# Nanobody variants against a bacterial response regulator

The target was a bacterial response regulator with CheY-like receiver, AAA-type ATPase, and DNA-binding domains.

Target sequence: MTNDGESSSRIKLLLVDDEEAYVRILAKRLTRRNFEVTTAFSGVAGIQAARKEDFDVAVLDLKMEDVDGIEVLKVFKRMAPDMEVIMLTGHGSEQAAREGIQFGAFDYLTKPCELEDLIMKINEASGKHRQSSE

Starting nanobody, numbered sequentially along the chain: EVQLVESGGGLVQAGGSLRLSCAASGFTLSGYIPTWYRQAPGKEREWVAAIFTRGATLYADSVKGRFTISRDNSKNTVYLQMNSLKPEDTAVYYCNVFTGGAYPVLKEYWGQGTQVTVSS

Computed backbone of the complex, before any changes:
Amino acid sequence: MTNDGESSSRIKLLLVDDEEAYVRILAKRLTRRNFEVTTAFSGVAGIQAARKEDFDVAVLDLKMEDVDGIEVLKVFKRMAPDMEVIMLTGHGSEQAAREGIQFGAFDYLTKPCELEDLIMKINEASGKHRQSSE
Amino acid sequence: EVQLVESGGGLVQAGGSLRLSCAASGFTLSGYIPTWYRQAPGKEREWVAAIFTRGATLYADSVKGRFTISRDNSKNTVYLQMNSLKPEDTAVYYCNVFTGGAYPVLKEYWGQGTQVTVSS
């Protein structure tokens, strides 16, 4: 079954979240949708992955045990400013979302999120609307 | 005024050890991510090690297992313990701190650097 409209080059994704079962399921679903997915199960692992390889978009959980997700975001935007970051937040955290946008995140979604909503954000982040000055 | 001052560099034989210090003034280091970089002659500056606010550490592959980053918040100082030094570690070592700001206007500070020379 061919996937019209998105076949010319795969979007390279980095998923950073210490909830391993969730990430494995999400990674499988996104891979079936023709994304090239790398997973990291800690903040440090996410940073290591981004140092070794270029990605188009990172999907970053803000609440992790080893490193604050906002710290990871800051590192990502410093080391890979062209990589867009979509944050995943727990419910009700508008202050964390505003802080993340202030530090250069593309957007956020509240967990749990629908796969189609996440895919829409990923496609928007990877598209031509990315700006070097934003 | 924010300053970062590196010290502890010098000349050492291969296999030896050095401990670098980066003393911060004008701000409290504990809320930030101090990072060591190095630059060898004719090379681009490369990232070496970082320590995060909760204590997690991350190292470049070339130094992992030989270098240890740590901090002492009571002295407002970050350290780099360098063991099993190789001639390839010869470089100016810089301390860096990202203190804030909003993307894309990020505020970061660099020290002046300290020379490490490892003789064979």

All structures and changes in binding described here were predicted, and none was measured.

## 1. Positions 33 and 53

Substituting I to E at position 33 (CDR1) and T to P at position 53 (CDR2) made the nanobody less likely to bind, by the model. Both original residues had packed against target E71, and T53 had also made hydrogen bonds to it, one through its backbone. The variant could not be placed reliably. Glutamate may have repelled E71, while proline lacks both a hydroxyl and a backbone NH. The start remained the running best.

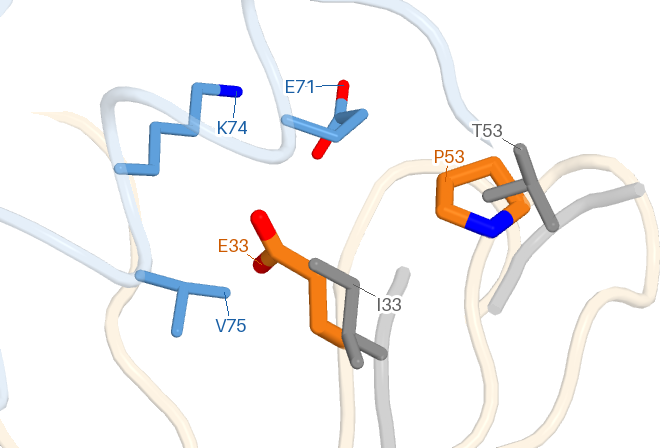
I to E at position 33 and T to P at position 53 near target E71, K74 and V75, with old side chains gray, new ones orange and target residues blue. Only one of the repeated predictions is pictured each time, with dashes for its possible hydrogen bonds; the text goes by what most predictions agree on, which may be fewer bonds.

## 2. Positions 54 and 104

R to Y at position 54 (CDR2), with P to R at position 104 (CDR3), was inferior by the score and was dropped. Binder R54 had hydrogen-bonded to the backbone of target M64, whereas P104 had no consistent partner. With no dependable structure for the variant, the two effects could not be separated.

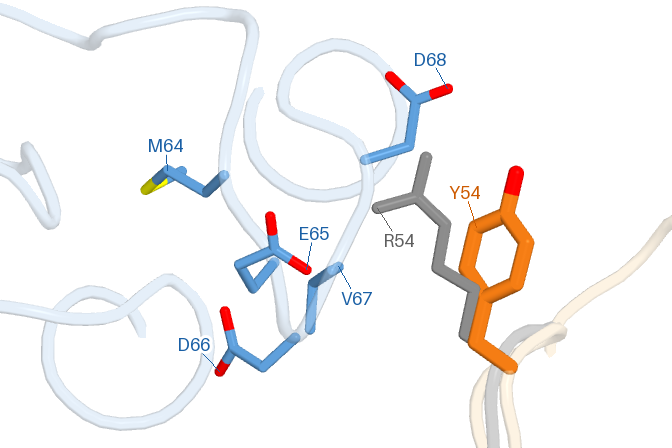
R to Y at position 54, overlaid on the earlier pose, beside target M64 through D68.

## 3. Positions 57 and 98

The model rated T to W at position 57 (CDR2) plus F to I at position 98 (CDR3) less likely to bind, so the start was retained. Binder T57 had grazed target V44, and F98 had rested against target K74 and R78. The new complex was uncertain, leaving open whether added bulk or the missing ring mattered.

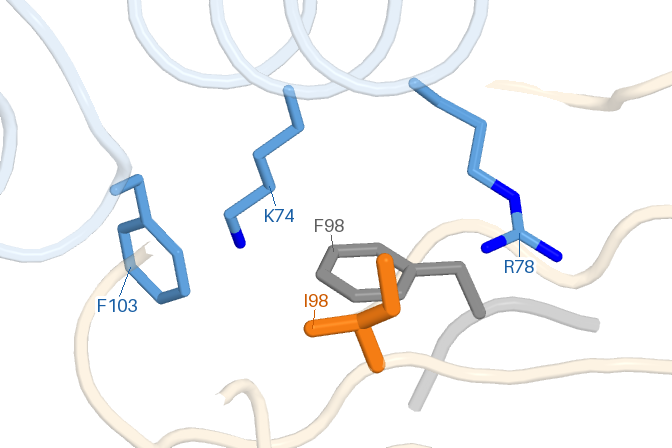
F to I at position 98 near target K74, R78 and F103.

## 4. Positions 54 and 98

R to Q at position 54, paired with F to I at position 98, was superior by the score and became the running best. Binder Q54 lost the bond to target M64 and only brushed the E65–D68 loop, while binder I98 kept the packing on target R78 alone.

The nanobody shifted. Its Y103 gave up contacts with target K77, Q102 and F103, but backbone hydrogen bonds formed from binder T99 and G100 to target K74, and from G101 to target E71. This reseating of CDR3 plausibly explained the gain, though neither substitution was isolated.

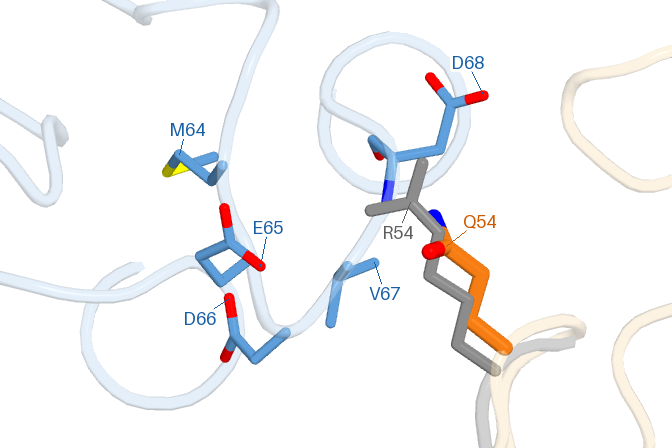
R to Q at position 54 beside target M64 through D68.

## 5. Positions 105 and 106

In CDR3, V to E at position 105 and L to E at position 106 gave a variant far inferior by the score, which was discarded. Both original residues had lain in light contact with target K74 and F103. No reliable arrangement emerged, and such marginal contacts did not explain so large a loss.

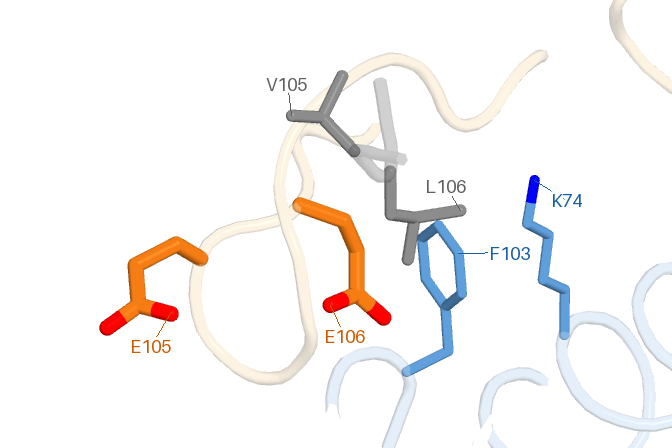
V to E at position 105 and L to E at position 106 near target K74 and F103.

## 6. Position 101

With G to A at position 101 in CDR3, the nanobody was more likely to bind, by the model. Binder A101 preserved the backbone hydrogen bond to target E71 and added packing against D68, I70 and E71. Its methyl group apparently filled a small space that glycine had left empty. This variant became the running best.

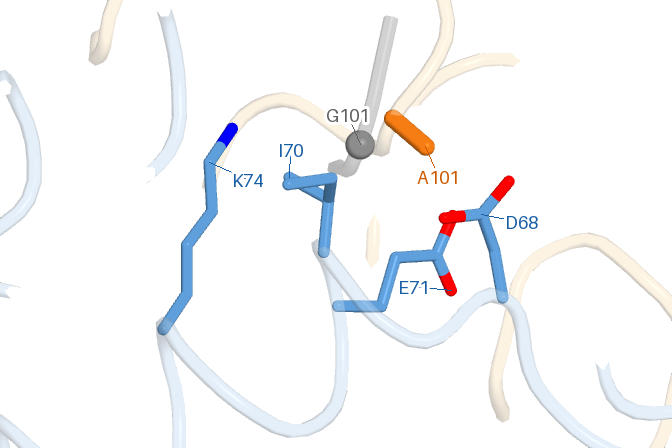
G to A at position 101 among target D68, I70, E71 and K74.

## 7. Positions 58 and 100

L to Q at position 58 (CDR2) and G to D at position 100 (CDR3) made binding much less likely, by the model, and neither was kept. Binder L58 had packed against target I47 and Q48, and the G100 backbone had bonded to target K74. The variant's placement was unresolved. Glutamine may have suited nonpolar I47 poorly, or aspartate may have strained the loop.

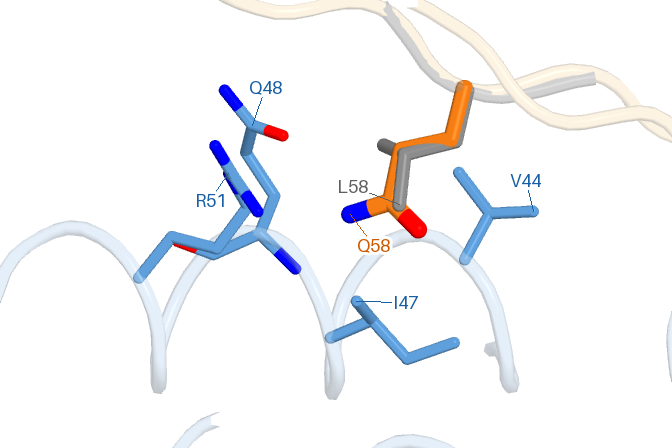
L to Q at position 58, overlaid on the earlier pose, near target V44, I47, Q48 and R51.

## 8. Position 59

Y to L at position 59 in CDR2 was about level by the score, leaving the running best unchanged. Either side chain only skimmed target Q48, consistent with a peripheral position. A new hydrogen bond from binder Q54 to the backbone of target E65 brought no evident advantage.

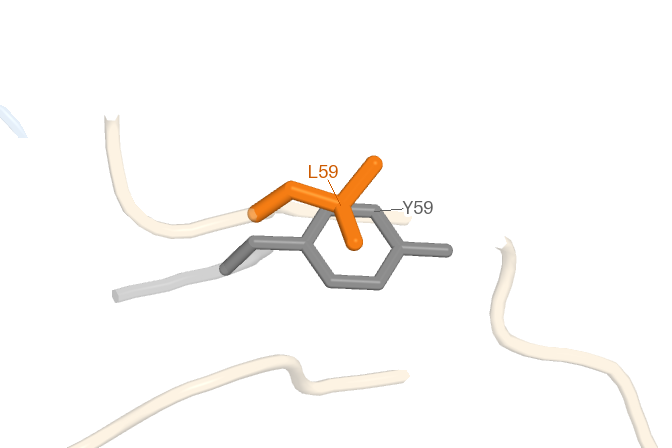
Y to L at position 59, with no target residue near enough to be drawn.

## 9. Positions 53 and 106

Combining T to L at position 53 with L to P at position 106 proved far inferior by the score, and the pair was set aside. Binder T53 had hydrogen-bonded to target E71, and in the running best L106 lay against target K74. No trustworthy complex was obtained. Losing the threonine hydroxyl or restricting CDR3 with proline could each have contributed.

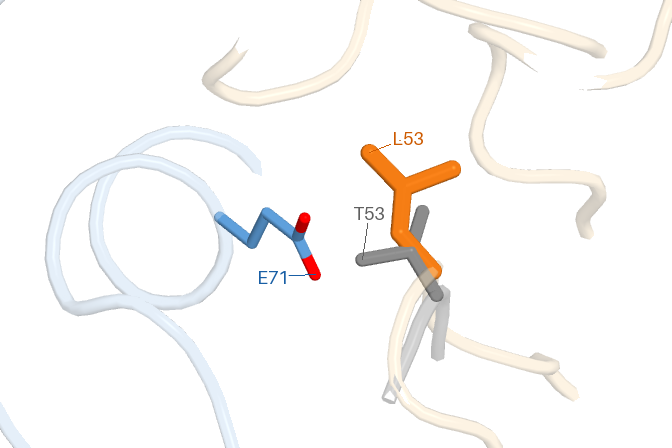
T to L at position 53 beside target E71.

## 10. Position 100

G to A at position 100 left the nanobody much less likely to bind, by the model, so glycine stayed. The G100 backbone had bonded to target K74, and the variant could not be positioned with confidence. Since the aspartate-bearing variant had also fared badly, this spot probably needed glycine's small size or unusual backbone angles.

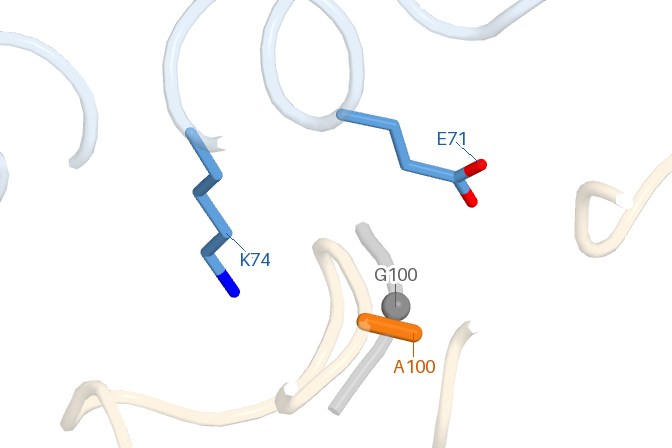
G to A at position 100 near target E71 and K74.

## 11. Position 54

Q to R at position 54, a return to the starting residue, was superior by the score and was carried forward. In the running best, binder Q54 had bonded to the backbone of target D68. R54 recovered the hydrogen bond to the target M64 backbone, packed against D68 and formed a salt bridge with it. A long, positive side chain seemed to suit this acidic loop, suggesting that variant 4 had gained despite its glutamine.

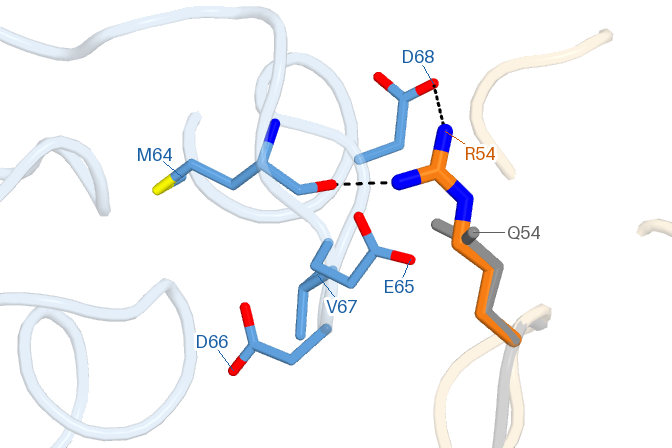
Q to R at position 54 beside target M64 through D68.

## 12. Position 52

F to Y at position 52 in CDR2 was inferior by the score and was not adopted. Both rings contacted target I47 and V67, but tyrosine exchanged V75 for V44. The added hydroxyl may have fitted this hydrophobic patch poorly and displaced the ring.

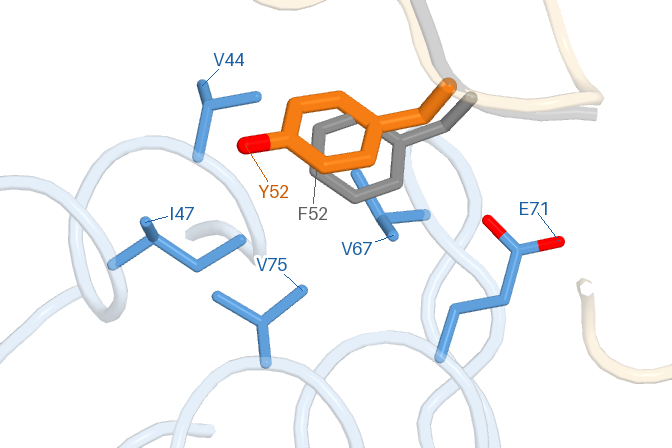
F to Y at position 52 among target V44, I47, V67, E71 and V75.

## 13. Positions 34 and 106

P to A at position 34 (CDR1) and L to E at position 106 produced a new running best, more likely to bind by the model. Neither residue at position 34 touched the target consistently. Binder E106 kept leucine's contact with target F103 and traded packing on K74 for a salt bridge with R78.

Charge pairing was a plausible cause, but an indirect effect of A34 could not be excluded. E106 had also appeared in variant 5, so that loss may have reflected E105 or the earlier sequence background.

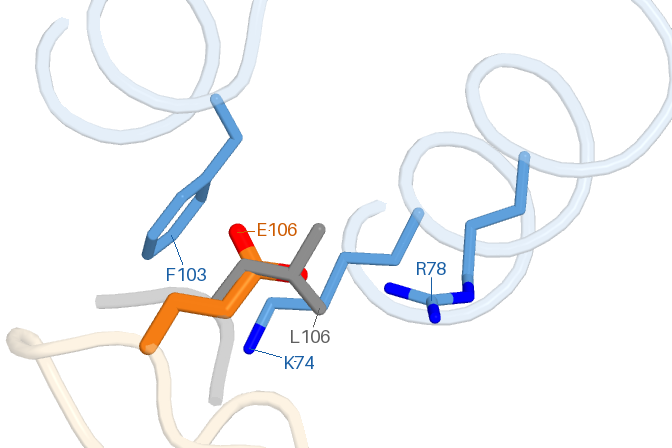
L to E at position 106 near target K74, R78 and F103.

## 14. Positions 52 and 104

The variant with F to R at position 52 and P to M at position 104 was far inferior by the score and was rejected. Binder F52 had covered target I47, V67 and V75, while P104 had only grazed target E99, Q102 and F103. Although no dependable structure emerged, a charge on that nonpolar patch was a likely liability, in line with the tyrosine result.

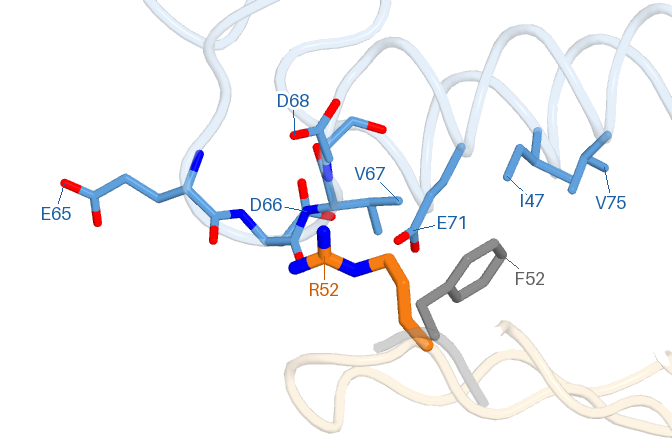
F to R at position 52, overlaid on the earlier pose, near target I47, V67, E71 and V75.

## 15. Position 98

By the model, I to V at position 98 made binding less likely, and isoleucine was retained. Both residues packed against target R78, so the contacts did not explain the difference. Valine, one carbon smaller, may have filled the space less well.

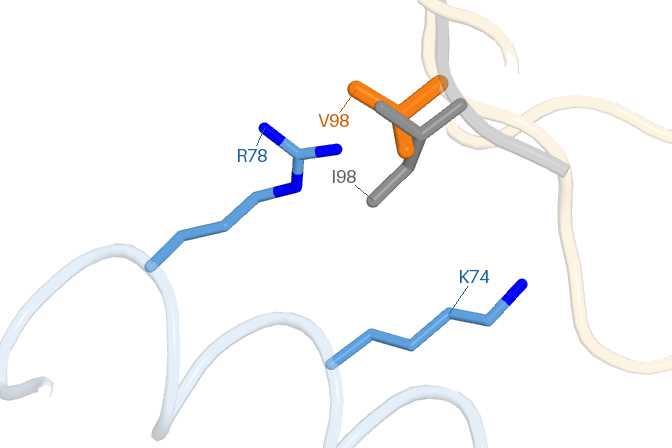
I to V at position 98 near target K74 and R78.

## 16. Positions 101 and 104

A to V at position 101, together with P to Y at position 104, was far inferior by the score, and the running best stood. Binder A101 had nestled against target D68, I70 and E71, with P104 at the fringe of the interface. The variant had no reliable placement. Valine may have overfilled an alanine-sized space, or replacing proline may have reshaped CDR3.

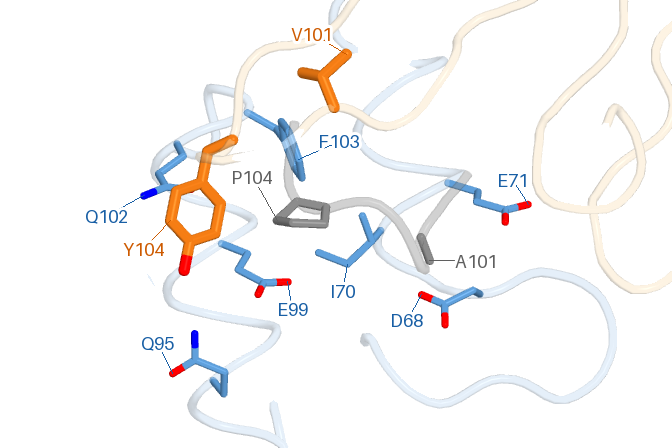
A to V at position 101 and P to Y at position 104, overlaid on the earlier pose, near target D68, I70, E71, E99, Q102 and F103.

## 17. Position 108

After E to W at position 108 in CDR3, binding was much less likely, by the model, so glutamate was kept. Tryptophan packed against target R78 but could not replace the salt bridge made by binder E108. The bridge from binder E106 to R78 also disappeared, suggesting that the two acids held this arginine together.

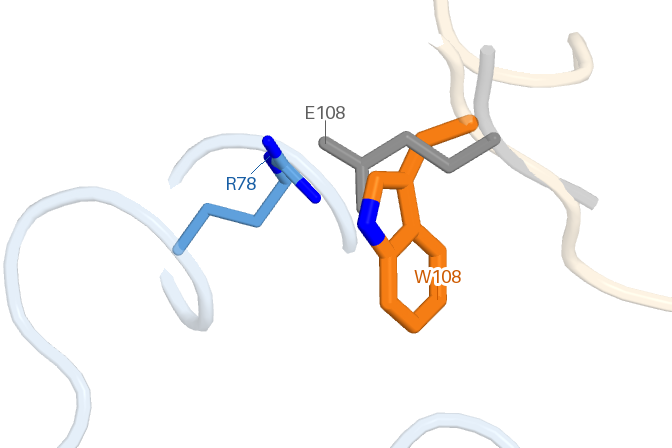
E to W at position 108 beside target R78.

## The overall best

Variant 13 was the overall best, far superior to the start by the score and with a confidently predicted interface. It carried P to A at position 34, F to I at position 98, G to A at position 101 and L to E at position 106.

Final sequence: EVQLVESGGGLVQAGGSLRLSCAASGFTLSGYIATWYRQAPGKEREWVAAIFTRGATLYADSVKGRFTISRDNSKNTVYLQMNSLKPEDTAVYYCNVITGAAYPVEKEYWGQGTQVTVSS

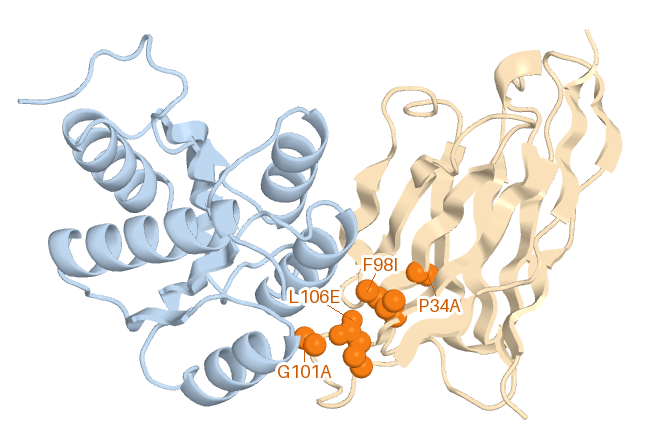
The whole final complex, with the target pale blue, the binder pale orange and side chains that differ from the start as orange spheres.

## What the predictions favored

In CDR2, the predictions favored a nonpolar ring, F52, against target I47, V67 and V75, and a positive R54 reaching target D68 and the M64 backbone. The best design also retained hydrogen-bonding T53 and nonpolar I33 at target E71, and L58 against target V44, I47 and Q48, although these were changed only in pairs. Framework W47 packed against target R51 and was never varied.

In CDR3, they favored I98 over valine beside target R78, followed by T99, G100 and A101 making backbone hydrogen bonds to target K74 and E71. Glycine was preferred at position 100, and a single methyl group at 101. Acidic E106 and E108 both paired with target R78, with the clearer evidence for E108.

The predictions argued against polar or charged groups at binder position 52, adding a side chain at 100 and removing the acid at 108. Less directly, paired substitutions cautioned against acids at 33 or 105, losing the hydroxyl at 53 and anything bulkier than alanine at 101.